Reshaping an antibody Fv against barstar

The target is the RNase (barnase) inhibitor barstar from Micrococcaceae: MRFVEARDVEAEIEAQCDEAQESGKLPLPVYPEPTKDDLMRAFARRLSFPSYFGRNLDAFADAMRDFTYAMTGPSTIILGEHEDMQGTDTMAAVEEILAETEDQASSVFPLEVVVVRAPRA

The starting Fv, with its heavy (HC) and light (LC) chains each numbered sequentially, is: VH: EVQLLESGGGLVQPGGSLRLSCAASGFTSSNLYMSWVRQAPGKGLEWVSTIYGGSGFTYYADSVQGRFTISRDNSKNTLYLQMNSLRAEDTAVYYCAKDLGDIYPLDFAYWGQGTLVTVSS VL: QSVLTQPPSASGTPGQRVTISCSGSSSDFDRMYVSWYQQLPGTAPKLLIYSNDERPSGVPDRFSGSKSGTSASLAISGLRSEDEADYYCQGNLGVDNPGVFGGGTKLTVL

All structures and outcomes here come from computational prediction, not from laboratory measurement.

Q: In round 1, is complex formation favoured or disfavoured by changing HC F to L at position 57, HC I to F at 103 and HC P to G at 105?

A: Disfavoured, in the prediction, so the starting design remains the parent sequence. In CDR-H3, HC F103 trades target A42 for E10, I13, P29 and Y31. In CDR-H2, the smaller HC L57 gains target Q21 but loses K25 and L26. The pose shifts and CDR-H1 loses hydrogen bonds to target E14, so the losses may outweigh the new packing.

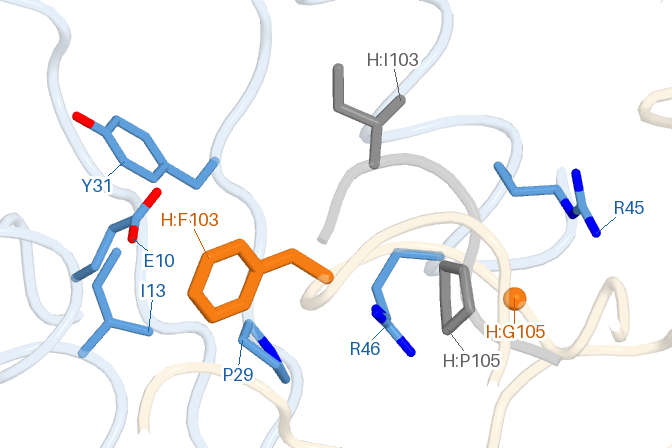
HC I to F at 103 and P to G at 105 near target E10, I13, P29, Y31 and R45, with the old binder laid onto the new pose, old side chains gray, new ones orange and target residues blue. Each close-up shows one of several predicted models, with close polar atoms joined by dashes; the description keeps to bonds found in a majority of the models.

Q: Round 2 changes HC F to Y at position 57, HC Y to W at 104 and LC V to K at 95. Where does it land relative to the parent sequence?

A: Far below it, as modelled. In the parent, HC F57 lies against target K25, L26 and P27, and HC Y104 hydrogen-bonds to target R41. The variant cannot be placed reliably, so its contacts offer no explanation.

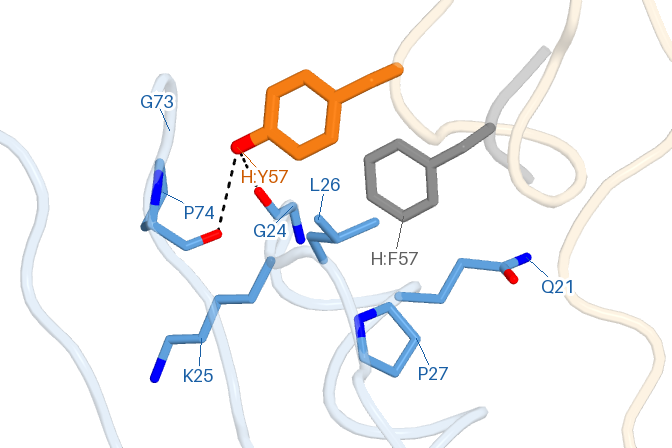
HC F to Y at 57, beside target K25, L26 and P27.

Q: If round 3 changes HC N to Y at position 31, LC D to E at 30 and LC G to V at 94, does binding suffer?

A: No, predicted binding improves, and this becomes the parent sequence. In CDR-H1, HC Y31 spreads its ring over target E14, C17, D18 and P27 while still hydrogen-bonding to D18, as the asparagine does. In CDR-L3, LC V94 adds a backbone hydrogen bond to target S48, while LC E30 loses packing against target Y52. Broader coverage of the target helix may help, though no change is tested alone.

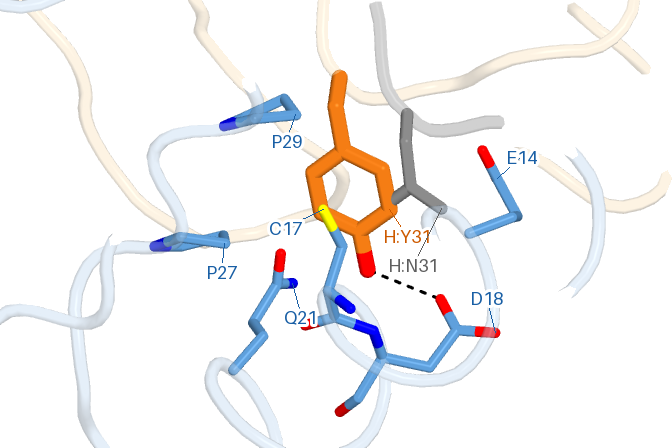
HC N to Y at 31, beside target E14, C17, D18 and P27.

Q: Round 4 changes HC I to F at position 103, LC N to D at 92 and LC V to F at 95. How does that look for binding?

A: Promising: modelled binding improves, and all three changes carry forward. In a shifted pose, HC F103 leaves target A42 for I13, P29 and Y31. In CDR-L3, LC D92 turns a hydrogen bond with target R45 into a salt bridge, and LC F95 reaches target L26, F67, A70 and M71, a hydrophobic patch that valine only grazes. HC F103 also appears in the unsuccessful round 1, so any benefit seems to depend on the accompanying changes.

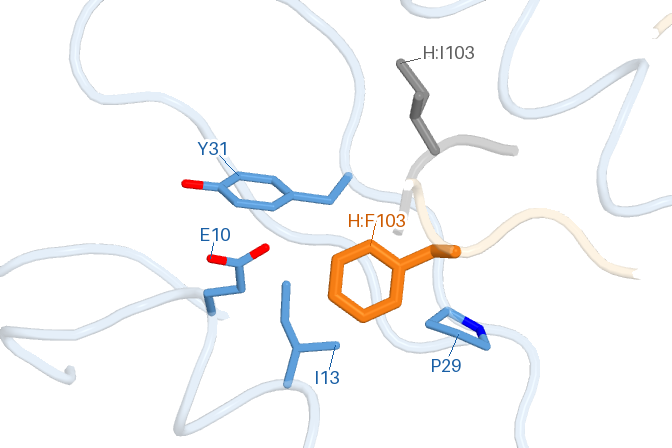
HC I to F at 103 near target I13, P29 and Y31, with the old binder laid onto the new pose.

Q: In which direction does round 5 push binding, with HC Y to G at position 31, HC G to N at 56 and LC V to G at 94?

A: Sharply downward, by prediction, and the parent sequence stays. No reliable pose emerges. The glycines remove side chains that cover the target helix around C17 and the stretch at L47 and S48, which is a plausible cause.

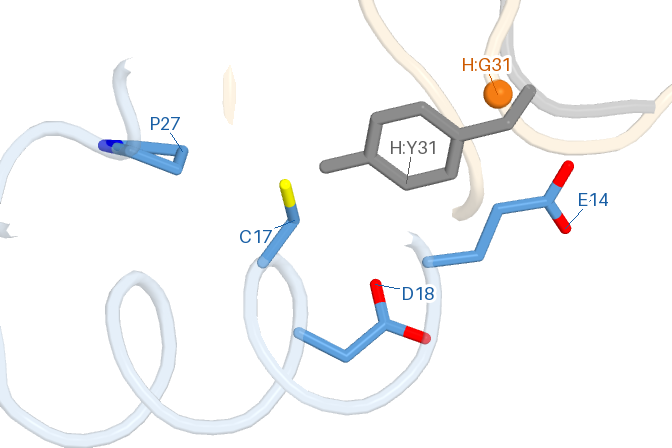
HC Y to G at 31 near target E14, C17 and D18, with the variant laid onto the parent's pose.

Q: Is round 6 favourable for binding, with HC F to L at position 103, LC E to G at 30 and LC F to I at 95?

A: No, it is predicted to be strongly unfavourable and is dropped. The pose shifts, with HC L103 only brushing target Y31 and LC I95 only brushing target F67. In CDR-L1, LC G30 gives up the hold on target P50, S51 and Y52. The aliphatic side chains seem too small to replace the rings.

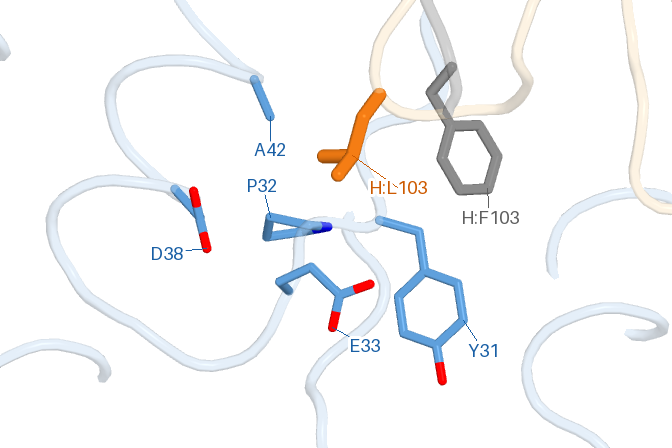
HC F to L at 103 near target Y31, E33 and A42, with the old binder laid onto the new pose.

Q: In round 7, is complex formation favoured or disfavoured by HC S to D at position 29, HC S to T at 55 and LC Y to K at 33?

A: Strongly disfavoured, as computed, so the parent sequence stands. In CDR-L1, LC Y33 hydrogen-bonds to the backbone of target A44 and F49, whereas lysine merely lies against R45, pairing like charges. The salt bridge from LC D92 also goes. HC D29 loses serine's hydrogen bond to target E14, perhaps through repulsion, while HC T55 keeps the bond to target Q21.

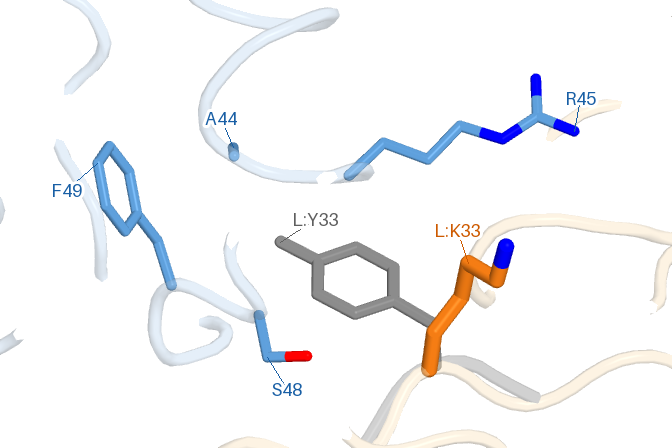
LC Y to K at 33, beside target A44, R45, S48 and F49.

Q: Round 8 changes HC D to N at position 107, LC S to N at 51 and LC D to E at 92. Where does it land relative to the parent sequence?

A: Far below it in the prediction, and it is set aside. All three positions engage target R45 in the parent. HC N107 and LC E92 lose their salt bridges, and LC N51 in CDR-L2 swaps a hydrogen bond for packing. Glutamate keeps the charge, so its extra length probably misplaces the carboxylate.

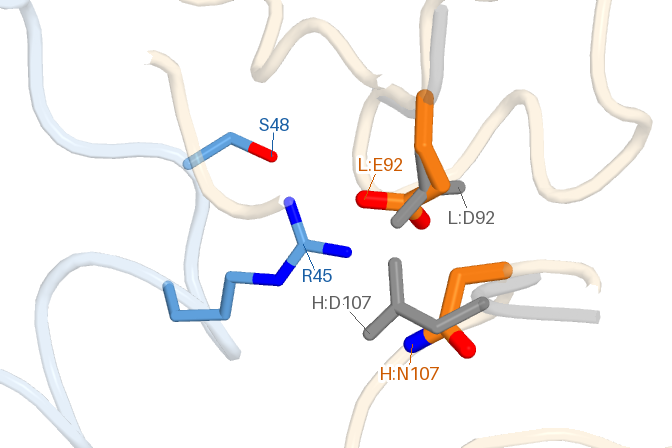
LC D to E at 92 and HC D to N at 107, beside target R45 and S48.

Q: If round 9 changes HC D to P at position 102, HC P to G at 105 and LC V to I at 34, does binding suffer?

A: No, binding is expected to improve, and this becomes the parent sequence. HC P102 gains a backbone hydrogen bond to target R46. The backbone bond to target R45 passes from HC position 105 to HC L106, and HC D107 loses its salt bridge. LC I34 makes no lasting contact. Moving the proline may help CDR-H3 present its backbone to the arginines.

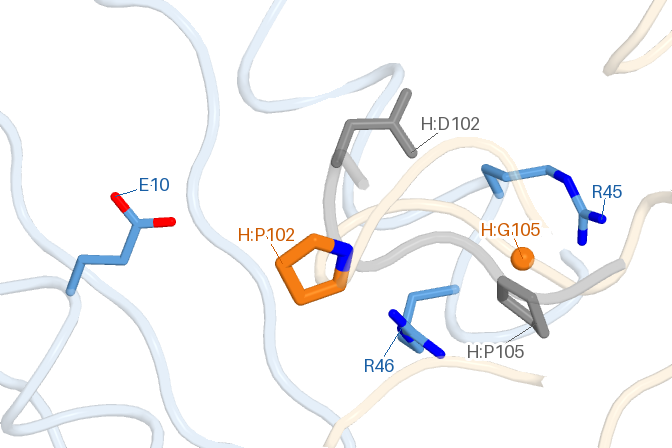
HC P to G at 105 and D to P at 102, beside target E10, R45 and R46.

Q: Round 10 changes HC Y to W at position 52, LC R to M at 31 and LC D to E at 92. How does that look for binding?

A: Poor: predicted binding deteriorates greatly, and nothing is kept. In CDR-H2, the bulkier HC W52 moves from target P27 to P29, and HC F57 loses target Q21 and P27. LC M31 only skims target S48 and P50, where arginine packs. LC E92 again fails to bridge to target R45, and a restored bridge from HC D107 evidently does not compensate.

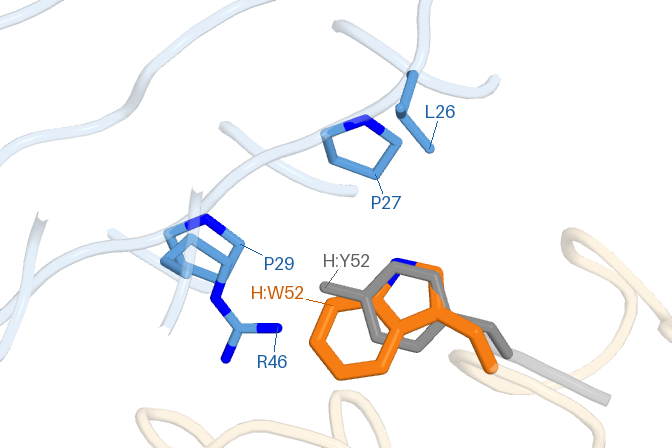
HC Y to W at 52, beside target L26, P27, P29 and R46.

Q: In which direction does round 11 push binding, with HC Y to N at position 31, HC F to I at 103 and LC D to N at 92?

A: Steeply downward, as modelled, so these reversions are dropped. HC N31 loses target D18, Q21 and P27, HC I103 leaves the patch around target I13 and P29, and neutral LC N92 cannot form the salt bridge. This supports the parent's residues as a group without ranking them.

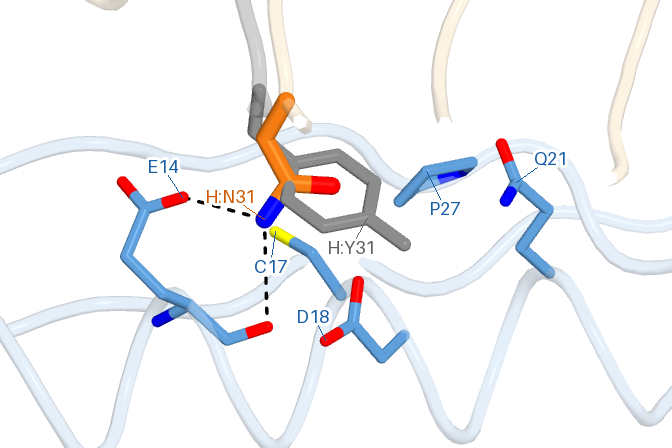
HC Y to N at 31, beside target E14, C17, D18 and Q21.

Q: Is round 12 favourable for binding, with HC S to Y at position 30, HC P to L at 102 and LC S to Q at 51?

A: No, the prediction is very unfavourable, and the parent sequence stays. LC Q51 lies against target R45 without serine's hydrogen bond. HC Y30 finds no stable partner, and HC L102 keeps the backbone bond to target R46 while adding P29. These modest differences do not explain so large a drop, though losing proline's rigidity might contribute.

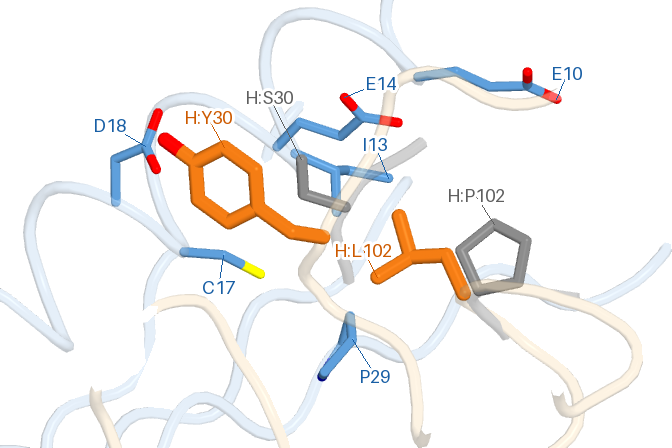
HC P to L at 102 and S to Y at 30, near target E10, I13, E14 and P29.

Q: In round 13, is complex formation favoured or disfavoured by HC Y to N at position 31, HC Y to W at 104 and LC F to V at 95?

A: Heavily disfavoured, by prediction, and the variant is discarded. HC N31 again loses target D18 and P27. LC V95 hardly reaches the patch around target F67, and neighbouring LC V94 loses its packing. HC W104 retains the backbone bond to target R46, so the two lost rings are the likelier cause.

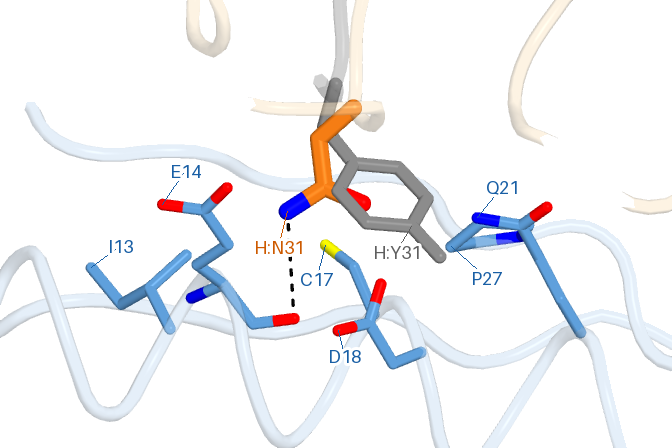
HC Y to N at 31, among target I13, E14, C17, D18, Q21 and P27.

Q: Round 14 changes HC S to T at position 55, HC G to H at 56 and LC F to L at 95. Where does it land relative to the parent sequence?

A: Far below it, as computed, so nothing carries forward. In CDR-H2, HC T55 loses the hydrogen bond to target Q21, which HC H56 now rests against. Threonine keeps that bond in round 7, so the histidine may be interfering. LC L95 holds target F67 but trades L26, A70 and M71 for L47 and S48.

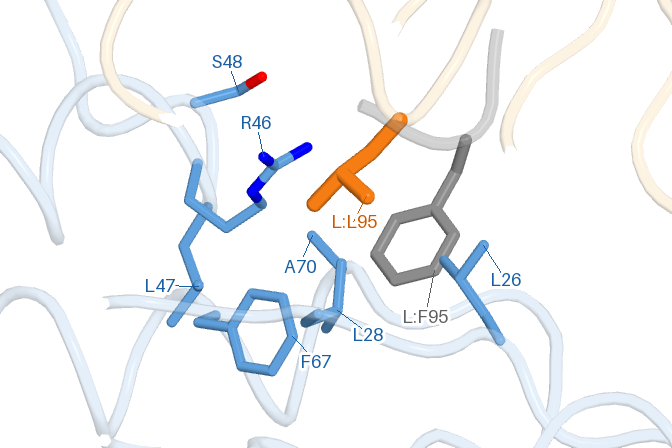
LC F to L at 95, near target L26, L47, S48, F67 and A70.

Q: If round 15 changes HC F to Y at position 57, LC R to I at 31 and LC F to M at 95, does binding suffer?

A: Yes, predicted binding suffers badly, and the parent sequence remains. HC Y57 keeps target L26 but loses Q21 and P27, LC I31 only grazes the target loop at P50, and LC M95 leaves the hydrophobic patch. Hydrophobicity without a ring's shape seems insufficient there.

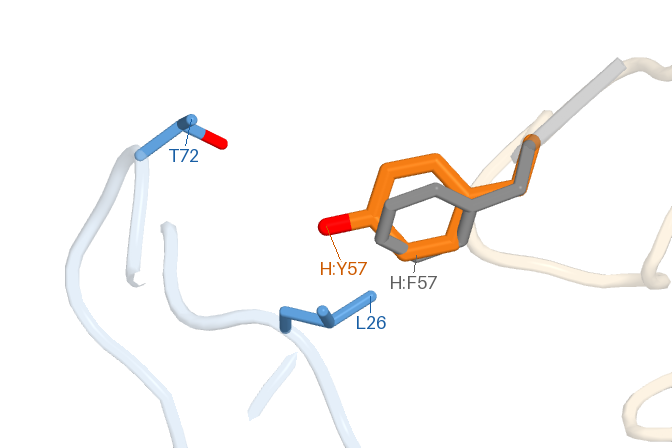
HC F to Y at 57 near target L26 and T72, with the old binder laid onto the new pose.

Q: Round 16 changes HC G to L at position 53, HC S to Y at 55 and LC E to M at 30. How does that look for binding?

A: Poor: modelled binding falls sharply, and the changes are dropped. HC L53 gains a backbone bond to target Q21, but HC Y55 loses serine's bond to it, and HC F57 comes away from target Q21 and P27. LC M30 keeps target S51 and Y52 but loses P50. Added bulk may be crowding CDR-H2.

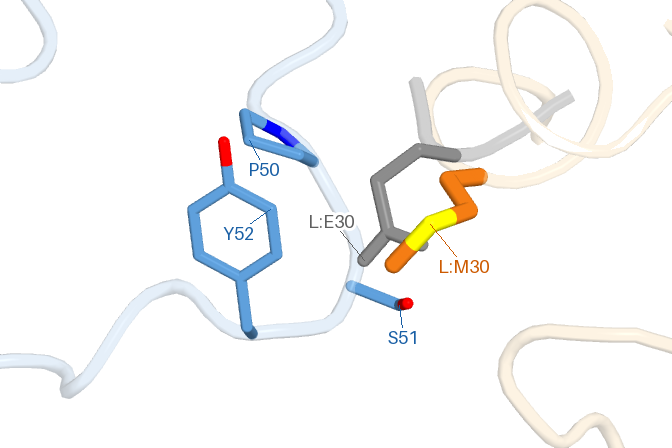
LC E to M at 30, beside target P50, S51 and Y52.

Q: In which direction does round 17 push binding, with HC F to Y at position 103, LC Y to W at 33 and LC F to L at 95?

A: Downward, in the prediction, so the parent sequence stands. HC Y103 loses target E10 and I13, perhaps because the hydroxyl fits poorly. LC W33 keeps the bond to the target backbone at F49 but not at A44, and LC L95 rests only against target S48. New backbone bonds from CDR-L1 to target S51 apparently do not make up the difference.

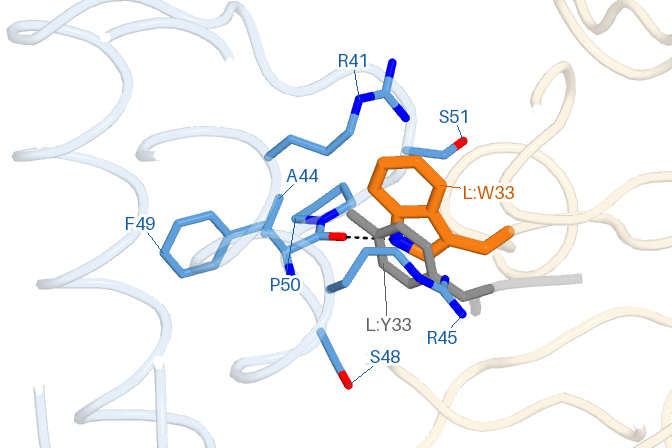
LC Y to W at 33, beside target A44, R45, F49 and S51.

The best design combines the changes of rounds 3, 4 and 9 and is predicted to bind far better than the start, with a confidently modelled interface: VH: EVQLLESGGGLVQPGGSLRLSCAASGFTSSYLYMSWVRQAPGKGLEWVSTIYGGSGFTYYADSVQGRFTISRDNSKNTLYLQMNSLRAEDTAVYYCAKDLGPFYGLDFAYWGQGTLVTVSS VL: QSVLTQPPSASGTPGQRVTISCSGSSSDFERMYISWYQQLPGTAPKLLIYSNDERPSGVPDRFSGSKSGTSASLAISGLRSEDEADYYCQGDLVFDNPGVFGGGTKLTVL

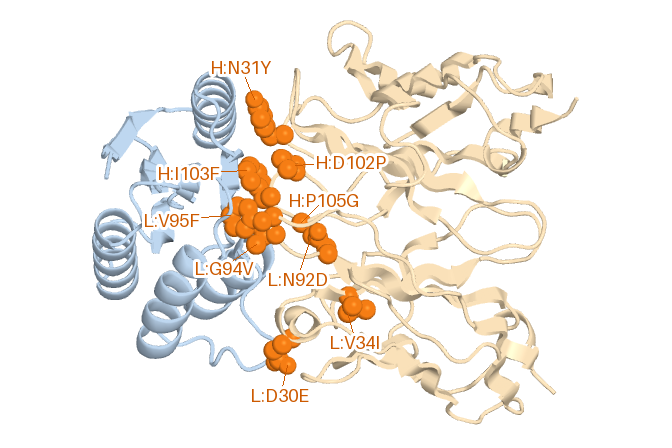
The whole final complex, with the target pale blue, the binder pale orange and side chains that differ from the start as orange spheres.

The predictions favour aromatic rings at three sites: tyrosine at HC 31 on the target helix from E14 to Q21, phenylalanine at HC 103 against target I13, P29 and Y31, and phenylalanine at LC 95 against target L26, F67, A70 and M71. Around target R45 and R46, they favour short polar partners, aspartate at LC 92 and serine at LC 51, together with backbone bonds from a CDR-H3 carrying HC P102 and G105. LC E30, R31, Y33 and V94 cover the target from A44 to Y52, while HC Y52, S55 and F57 hold target Q21, L26 and P27.

The predictions argue against shrinking those three rings, lengthening or neutralising LC D92, putting a positive charge beside target R45, and adding bulk to CDR-H2. Because every round combines changes, each preference for a single position remains an inference.